The starting design is an antibody Fv that sits against an HNH domain-containing protein, with both its heavy and light chains in contact.

Target sequence: MTDDLRPPPEPEACELCGRSGPSLTKHHLIPKTRHNKPSIRKRFSRAERLTRILWVCRPCHDHIHRCFSEATLAARLNHREALLAEPEIQEFIQWIRQRPTGFKPKSPIRKRR

Starting design: VH: QVQLQESGPGLVKPSETLSLTCTVSGFSVRSSPWHWVRQAPGKGLEWLGVIFSFGRTYYNTPFTSRLTISVDTSKNQFSLKLSSVTAADTAVYYCARSDSTGELHWGQGTLVTVSS VL: EIVLTQSPDFQSVTPKEKVTITCRASQSVSTFLHWYQQKPDQSPKLLIKHAKTLESGIPSRFSGSGSGTDFTLTINSLEAEDAATYYCQQYLNPPQTFGQGTKLEIK

Co-folded model of the target and the binder:
């Protein structure tokens, strides 16, 4: 029970694009600013809200938030598989996989959905 | 604590629609993706598809024209319909929950036999 | 679609021997590969996640290695209860796919 509050350990590779080598950051699948919304509390326990993370490289992390609002992330894209089903995510990860580990993409700002 | 229970007819006639339901206990059907996987007798595991929260689906390519996965939130269930079945669709059908990273947690499985 | 090919398809083994099962992916899956054990009339059971991480409650005689396209499941000292069919599964990208399975039987 108490062990359910431990976040998943850092893996060897980005959990979105699959590249090994880049430094990884935590992406909260349910953004912290959404944890107290009634609809979120109804669906997810406190332990789930606190421990539901992905370890992703900075380019992937930035791209997720560039594409989707925190409300959308919490409501519909709160699983790795859901993110991977999004065309904007697939297009980006197919592209970034062809780049060197330290590459920092220059992405124009697009309106979030 | 999470329990998954498959239910449906064990025998389906060829050309008809195979219909199965998975009843979810211990979790909201809205909190996770839900999968169907099957295993023909003596064969390996075959992933059929997934339904995400709020109804989005992703089907394995061979099944895209015949497979429908849906959710009934009022009953906390999700279901599978596979149309135009043949003997090749005889299998044990498993429902499964995936956690946030993709690990599957399986139901007990139910044998469906397609036979005239 | 990412195809996973296991080797061997079947192996008859003696208790206490070391057993090695391989899984080869048609394209890189990085470390996004699980290993499952399935005993007759049972659902699959997770053994190894993320190519190398032993699942809680699984005996330490099981180990996993590899990344990219080539993966190995090892049972260092086989026990009779390890007679089962073993599957690799990739989860890097949808559709998720499984290897064809490797059946181990006790001599």
């Amino acid at each position: 029970m108490t062990d359910d509050l431990r976040p998943p350990p850092e893996p060897e590779a980005c959990e979105l694009c699959g590249r090994s080598g880049p430094s990884l950051t935590k992406h909260h699948l349910i953004p912290k600013t959404r944890h107290n919304k009634p609809s979120i509390r109804k669906r997810f326990s406190r332990a789930e809200r606190l421990t539901r993370i992905l370890w992703v490289c900075r380019p992937c992390h930035d791209h997720i938030h560039r594409c989707f609002s925190e409300a959308t992330l919490a409501a519909r894209l709160n699983h790795r598989e859901a993110l991977l089903a999004e065309p904007e995510i697939q297009e980006f990860i197919q592209w970034i996989r062809q780049r060197p580990t330290g590459f920092k993409p220059k992405s124009p700002i697009r309106k979030r959905r | 604590q999470v329990q998954l229970q498959e239910s449906g007819p064990g025998l389906v006639k060829p050309s008809e629609t195979l219909s199965l339901t998975c009843t979810v206990s211990g979790f909201s059907v809205r909190s996770s993706p839900w999968h169907w996987v099957r295993q023909a007798p003596g064969k390996g595991l075959e992933w059929l598809g997934v339904i995400f929260s709020f109804g989005r689906t992703y089907y394995n390519t061979p099944f895209t024209s015949r497979l429908t996965i849906s959710v009934d939130t009022s009953k906390n269930q999700f279901s599978l319909k596979l149309s135009s079945v043949t003997a090749a669709d005889t299998a044990v059908y498993y429902c499964a929950r995936s956690d946030s990273t993709g690990e599957l947690h399986w139901g007990q499985g139910t044998l469906v036999t397609v036979s005239s | 679609e990412i195809v996973l090919t296991q080797s061997p398809d079947f192996q008859s083994v003696t208790p206490k021997e070391k057993v090695t099962i391989t899984c080869r992916a048609s394209q890189s899956v990085s470390t996004f590969l699980h290993w499952y054990q399935q005993k007759p009339d049972q659902s699959p059971k997770l053994l190894i996640k993320h190519a190398k991480t032993l699942e809680s409650g699984i005996p330490s005689r099981f180990s996993g290695s590899g990344s990219g396209t080539d993966f190995t499941l090892t049972i260092n000292s086989l026990e009779a209860e390890d007679a089962a069919t073993y599957y690799c599964q990739q989860y890097l990208n949808p559709p998720q796919t499984f290897g064809q399975g490797t059946k181990l039987e006790i001599k």

Numbering is sequential along each chain. Binder residues are marked heavy or light, and unmarked residues belong to the target. At the center of the interface, heavy His35, heavy Ser98 and light Gln96 hydrogen-bond to Glu81, while the backbone of CDR-L3 holds Arg80. Salt bridges join heavy Arg56 to Glu86, heavy Arg97 to Glu48, and light Lys52 to Glu12.

All structures and outcomes here are computed rather than measured, each effect coming from a comparison of predicted interfaces.

## Variant 1

Heavy Phe54 to Tyr, heavy Ser100 to Met, heavy Gly102 to Lys and light Asn93 to Ile come together. Of the old residues, only the phenylalanine makes firm contact, with Ala75 and Arg76. Carrying these swaps, the binder is predicted to interact about as strongly as the starting design, which remains the parent sequence.

The lysine pairs with Glu15, the methionine meets Leu29 and Arg52, the tyrosine bonds to Arg43 and the isoleucine reaches Arg97. However, heavy His35 loses its bond to Glu81, which may offset these gains.

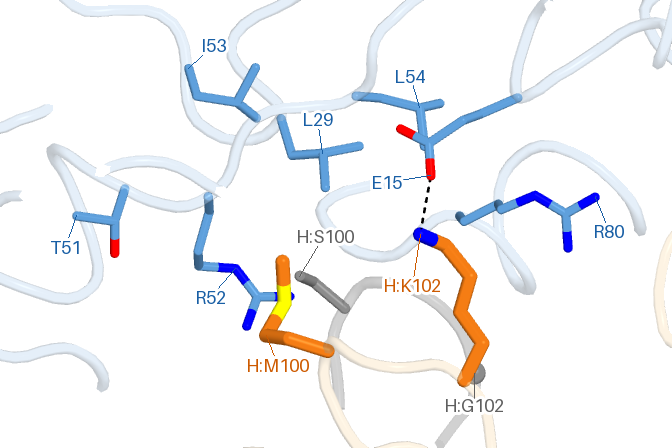
Heavy Ser100 to Met and Gly102 to Lys near Glu15, Leu29 and Arg52, with old side chains gray, new ones orange and target residues blue. Each close-up shows one of several predicted models, with close polar atoms joined by dashes; some don't hold up in repeat predictions, and the text doesn't count them.

## Variant 2

Heavy Pro33 to Val changes a CDR-H1 residue resting on His79. Relative to the parent sequence, predicted binding improves, and the swap is kept.

Valine still rests on His79, but heavy Ser31 now bonds to the Arg43 backbone, and the backbone of heavy Asp99 bonds to His79. Removing the proline ring probably lets the loops settle while preserving a small nonpolar contact.

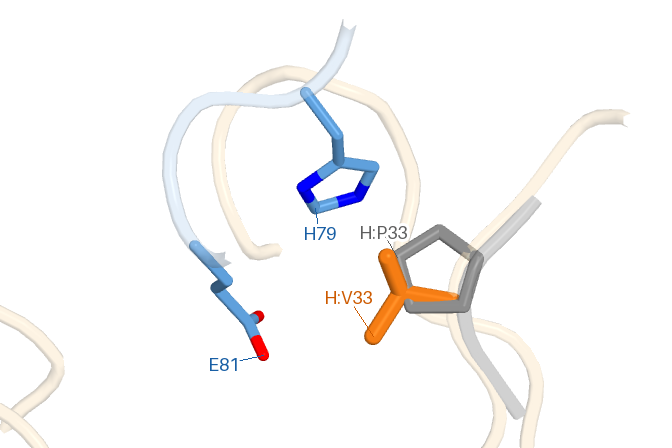
Heavy Pro33 to Val beside His79 and Glu81.

## Variant 3

The heavy chain takes Phe27 to Ser, Phe52 to Leu, Arg56 to Val and Thr101 to Ser. The first ring touches Glu48 and the second Glu81, Ala82 and Ala85; the arginine pairs with Glu86, and the threonine only grazes the target. Computed binding is far weaker, and the variant is dropped.

The Glu48 packing and Glu86 salt bridge disappear, along with hydrogen bonds to Arg43, His79 and Glu81. The smaller side chains probably remove too much support at once.

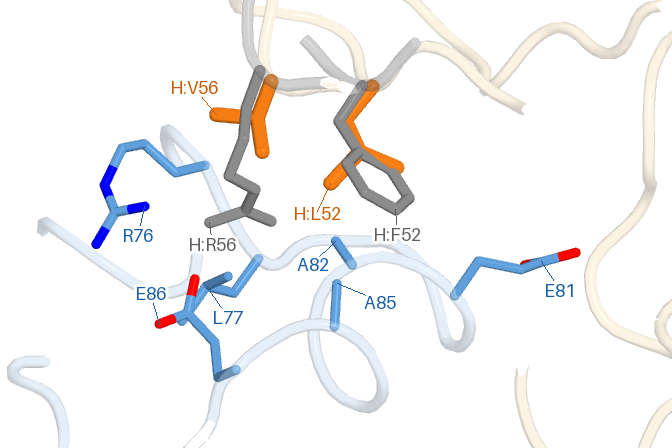
Heavy Phe52 to Leu and Arg56 to Val near Glu81, Ala85 and Glu86.

## Variant 4

Heavy Asp99 to Gly, Ser100 to Tyr and Thr101 to Val accompany light Leu92 to Ile. The aspartate and leucine bond through their backbones to His79 and Arg80, respectively; the other two make little contact. Placed in the parent sequence, the swaps leave predicted binding about where it was and are not kept.

The tyrosine lies against Leu29, Arg52, Ile53 and His79, and the glycine retains the His79 bond, but light Ile92 lacks the Arg80 bond. Gains and losses may cancel.

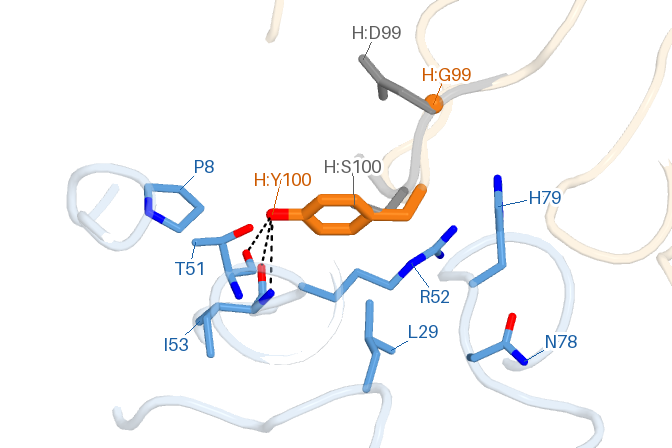
Heavy Ser100 to Tyr and Asp99 to Gly near Leu29, Arg52, Ile53 and His79.

## Variant 5

Heavy Arg30 to Gly and Ser98 to Ala join light Tyr91 to Met and Pro94 to Ile. The arginine lies against Arg43, the serine bonds to His79 and Glu81, the tyrosine backbone holds Arg80, and the proline touches Leu84. Within the binding region, these swaps favor predicted binding, and all four are carried forward.

The backbone bonds survive, although the serine's bond to Glu81 goes. The isoleucine covers Glu81, Leu84 and Ala85, and heavy Thr101 gains a backbone bond to Arg80. Broader packing and relief of charge repulsion at Arg43 may both contribute.

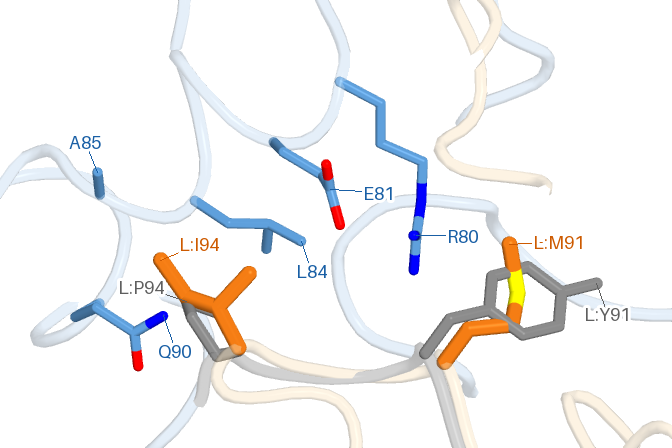
Light Pro94 to Ile and Tyr91 to Met near Arg80, Glu81, Leu84 and Ala85.

## Variant 6

Heavy Asp99 to Thr alters a CDR-H3 residue whose backbone bonds to His79. With threonine, the modelled interaction is weaker than that of the parent sequence, so aspartate stays.

The His79 bond persists, but heavy Thr101 loses its bond to Arg80. Branching close to the backbone may disturb the loop's shape.

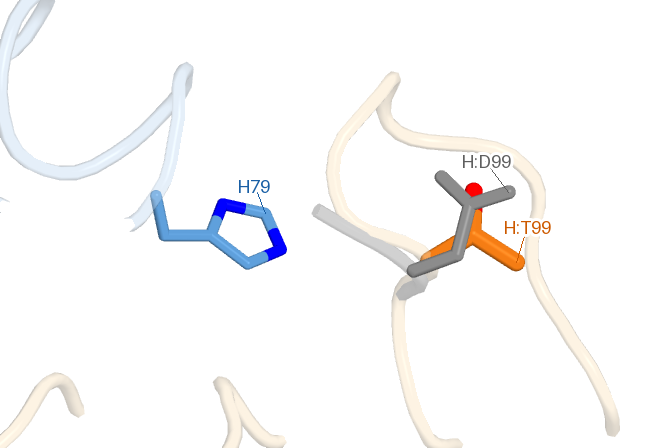
Heavy Asp99 to Thr beside His79.

## Variant 7

Heavy Ser31 to Ile, Val50 to Tyr and Arg56 to Tyr come with light Leu92 to Gln. The serine touches Phe44, the valine grazes Glu81, the arginine holds Ala85 and Glu86, and the leucine meets Arg80 and Arg97. Predicted binding deteriorates sharply, and the parent sequence stands.

No reliable pose emerges, so contacts cannot explain the result. Crowding near Glu81 and removal of the charge facing Glu86 are possibilities.

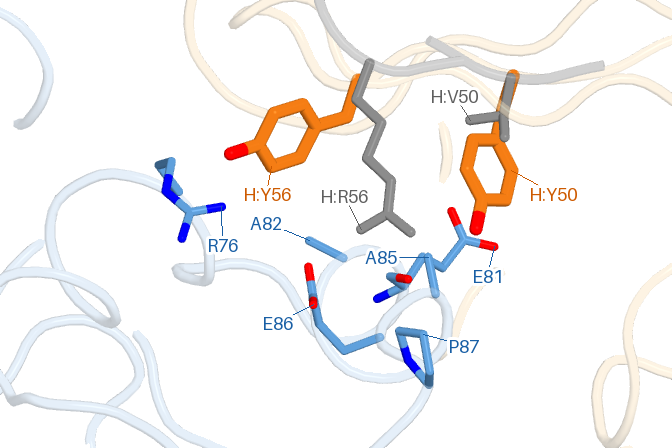
Heavy Arg56 to Tyr and Val50 to Tyr, laid onto the parent pose near Glu81, Ala85 and Glu86.

## Variant 8

Light Thr31 to Phe enlarges a CDR-L1 residue that just brushes Glu12 and Ala13. Computed binding is essentially unaltered, and the swap is not kept.

The ring leans on Glu12, while light Leu92 slips off Arg97, suggesting an exchange of contacts with little net benefit.

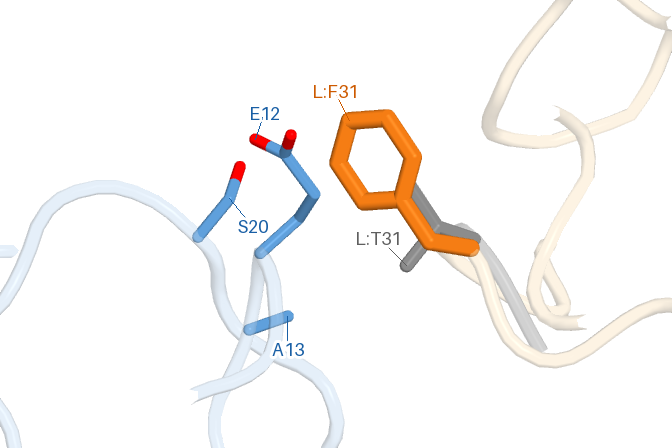
Light Thr31 to Phe near Glu12 and Ala13.

## Variant 9

Light Leu92 to Asp replaces a residue that lies against Arg97 and bonds through its backbone to Arg80. In the parent sequence, it shifts predicted binding unfavorably and is dropped.

Aspartate forms a salt bridge with Arg97, but its backbone bonds to Gln90 instead of Arg80. Heavy Thr101 also loses its Arg80 bond, and heavy Arg56 releases Ala85. In this setting, the charge pair apparently does not repay the rearrangement.

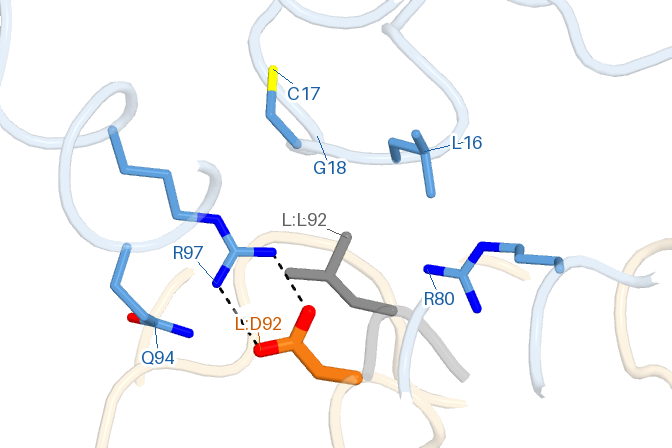
Light Leu92 to Asp near Arg80 and Arg97.

## Variant 10

Heavy Gly26 to Pro and Ala98 to Tyr join light Phe32 to Ser and Ile94 to Val. The glycine has no stable contact, and the alanine backbone bonds to His79. The phenylalanine covers Ala13 through Glu15 and Arg80, and the isoleucine covers Glu81, Leu84 and Ala85. Together the swaps strongly disfavor predicted binding and are discarded.

The binder's placement is too uncertain to show why. Losing a broadly packed ring, or forcing one into the center, could each be costly.

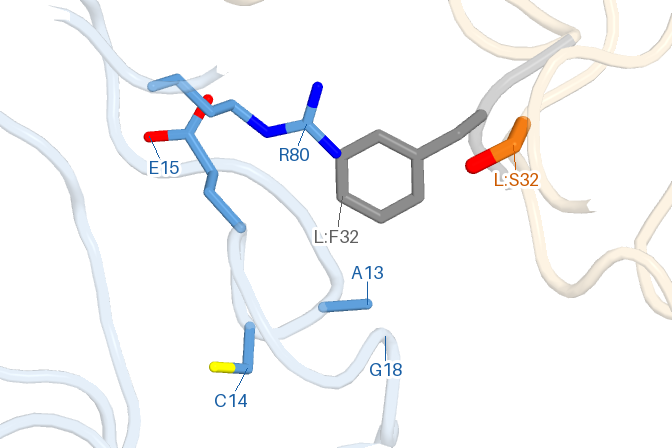
Light Phe32 to Ser, laid onto the parent pose near Ala13, Cys14, Glu15 and Arg80.

## Variant 11

Light Asn93 to Asp changes a CDR-L3 residue that hydrogen-bonds to Gln90. Carrying it, the binder forms a far weaker predicted interaction, so asparagine stays.

There is no dependable pose to inspect. Aspartate keeps the shape but adds a charge and removes a hydrogen-bond donor. Since variant 1 tolerates isoleucine here, the charge is the likelier problem.

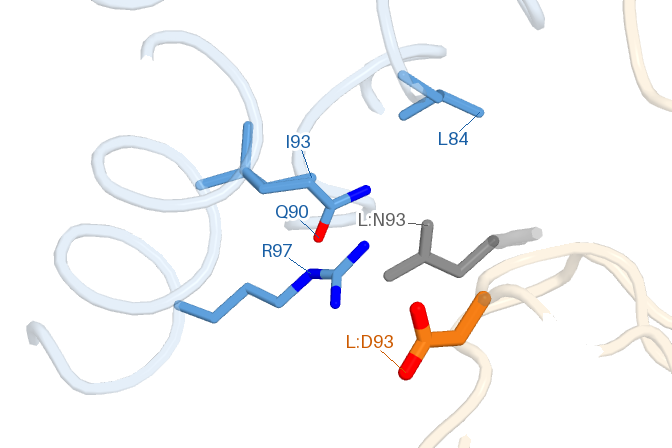
Light Asn93 to Asp, laid onto the parent pose near Leu84, Gln90 and Arg97.

## Variant 12

Heavy Val33 to Pro and light Met91 to Tyr restore starting residues, alongside heavy Ser100 to Thr and light Ser30 to Gly. The valine touches His79, the methionine and heavy serine bond to Arg80, and the light serine bonds to Gly18. Predicted binding deteriorates greatly, and the parent sequence is retained.

The threonine gains a bond to Arg52, but the Gly18 bond goes, and heavy Ala98 and Asp99 lose their bonds to His79. This fits the proline constraint suggested by variant 2, although no swap is isolated here.

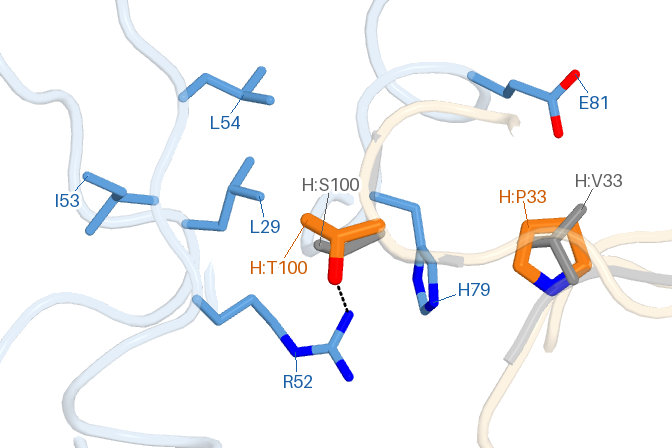
Heavy Ser100 to Thr and Val33 to Pro near Arg52, His79 and Glu81.

## Variant 13

Heavy Ser31 to Tyr enlarges a residue lying against Phe44. Computed binding is about the same, and serine stays.

The ring meets Arg43 instead, while heavy Gly30 loses its backbone bond to that residue, probably an even trade.

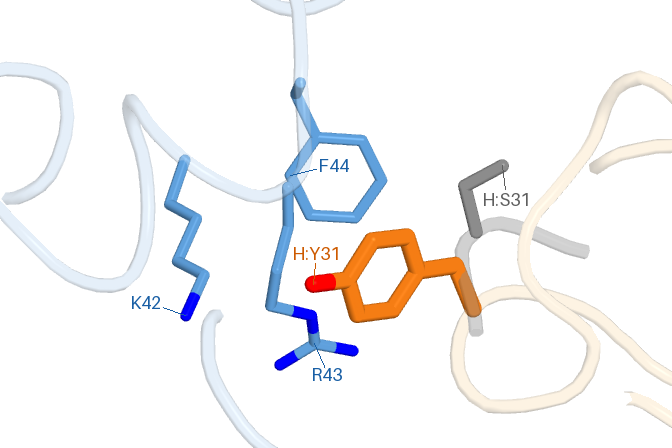
Heavy Ser31 to Tyr near Lys42, Arg43 and Phe44.

## Variant 14

Light Thr31 to Tyr revisits the residue skimming Glu12 and Ala13. Placed in the parent sequence, it leaves predicted binding roughly where it was and is not kept.

As with phenylalanine, the ring rests on Glu12 and light Leu92 leaves Arg97. The hydroxyl appears to add nothing.

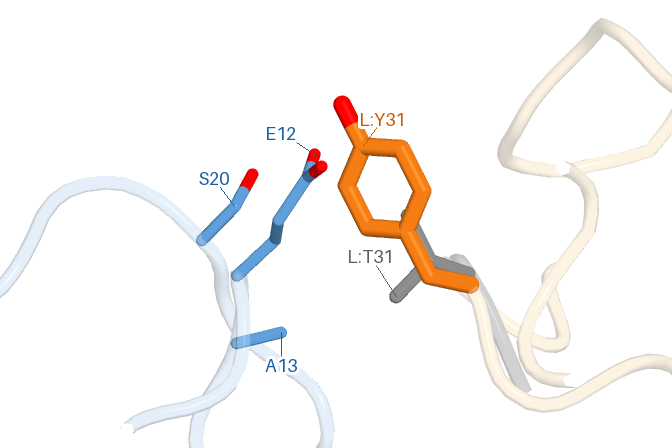
Light Thr31 to Tyr near Glu12 and Ala13.

## Variant 15

Heavy Phe52 to Leu joins light Ser30 to Tyr, Thr31 to Phe and Leu92 to Asp. The old phenylalanine covers Glu81, Ala82 and Ala85, the serine bonds to Gly18, the threonine brushes Glu12 and Ala13, and the leucine meets Arg80 and Arg97. These swaps favor predicted binding, and all are carried forward.

Light Phe31 now spreads across Pro11, Ala13, Cys14, Glu15 and Gly18. Light Tyr30 spans Gly18 and Arg97, light Asp92 pairs with Arg97, and heavy Leu52 makes only faint contact. Alone, light Phe31 is neutral and light Asp92 unfavorable, so the swaps probably cooperate, perhaps by reseating CDR-L1.

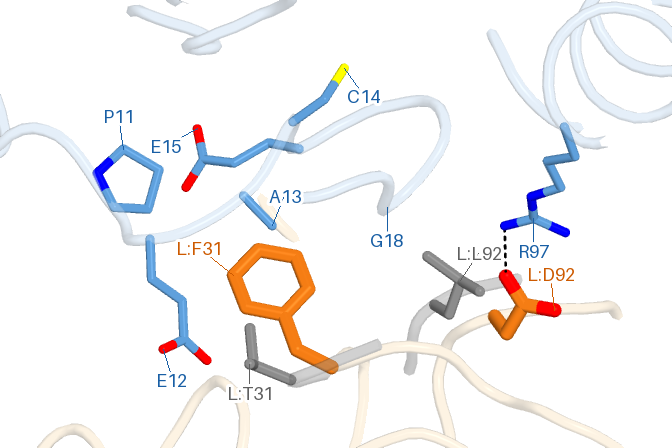
Light Thr31 to Phe and Leu92 to Asp near Pro11 through Glu15, Gly18 and Arg97.

## Variant 16

Heavy Ser53 to Arg and Arg56 to Phe accompany light Tyr30 to His and Phe32 to Met. The old heavy residues contact Arg76, Ala85 and Glu86, while the light rings cover the Gly18 loop, Arg80 and Arg97. The predicted interaction is far weaker than that of the parent sequence, and the variant is dropped.

Without a trustworthy pose, the cause is uncertain. A positive charge beside Arg76 and the loss of one beside Glu86 are both plausible penalties.

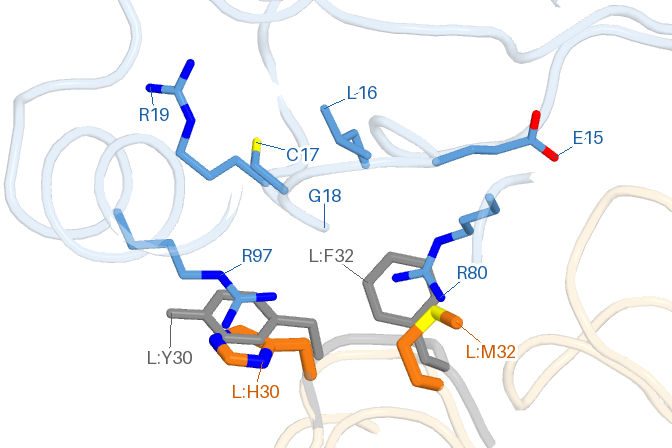
Light Phe32 to Met and Tyr30 to His, laid onto the parent pose near Glu15, Gly18, Arg80 and Arg97.

## Variant 17

Light Asp92 to Asn neutralizes the residue paired with Arg97. Predicted binding persists nearly unchanged, and aspartate stays.

A hydrogen bond to Arg97 replaces the salt bridge, suggesting that a polar partner is sufficient.

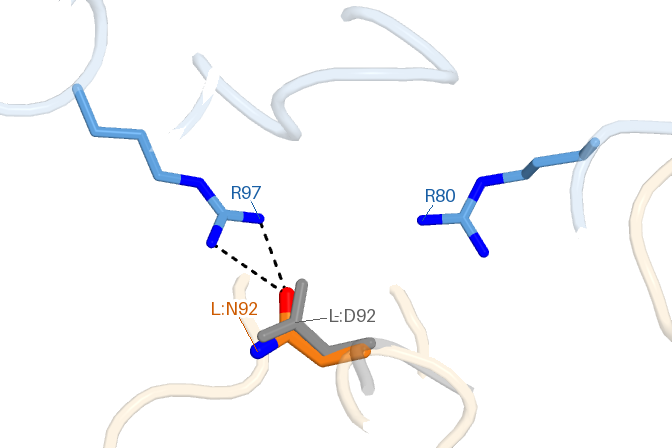
Light Asp92 to Asn near Arg80 and Arg97.

## What the target favors

The best design is variant 15, predicted to bind far better than the start and modelled with a confident interface. It carries heavy Gly30, Val33, Leu52 and Ala98, and light Tyr30, Phe31, Met91, Asp92 and Ile94.

Final design: VH: QVQLQESGPGLVKPSETLSLTCTVSGFSVGSSVWHWVRQAPGKGLEWLGVILSFGRTYYNTPFTSRLTISVDTSKNQFSLKLSSVTAADTAVYYCARADSTGELHWGQGTLVTVSS VL: EIVLTQSPDFQSVTPKEKVTITCRASQSVYFFLHWYQQKPDQSPKLLIKHAKTLESGIPSRFSGSGSGTDFTLTINSLEAEDAATYYCQQMDNIPQTFGQGTKLEIK

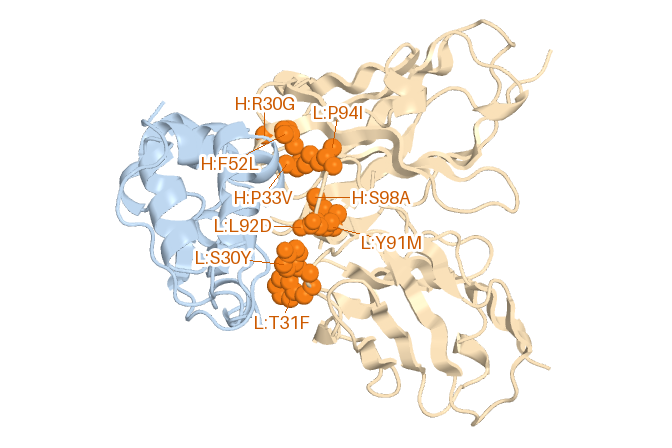
The final complex, with the target pale blue, the binder pale orange and side chains that differ from the start as orange spheres.

At the center, the predictions favor backbone bonds from CDR-H3 and light Met91 to the His79–Arg80 segment, with heavy His35 and light Gln96 bonding to Glu81. Valine rather than proline at heavy 33 is the only gain traced to a single swap.

Around this center, they favor aromatic rings at light 30 to 32 against the Pro11–Gly18 loop, with aspartate or asparagine at light 92 facing Arg97 in that setting. Small uncharged residues at heavy 30 and 98 and isoleucine at light 94 are also favored, though only as part of a group. Positive side chains at heavy 56, heavy 97 and light 52 meet the target's glutamates; every variant lacking heavy Arg56 fares far worse, although it is never replaced alone.

The predictions disfavor aspartate at light 93, threonine at heavy 99, and aspartate at light 92 without its accompanying swaps. Extra contacts at the edge seem to help little when they displace existing ones.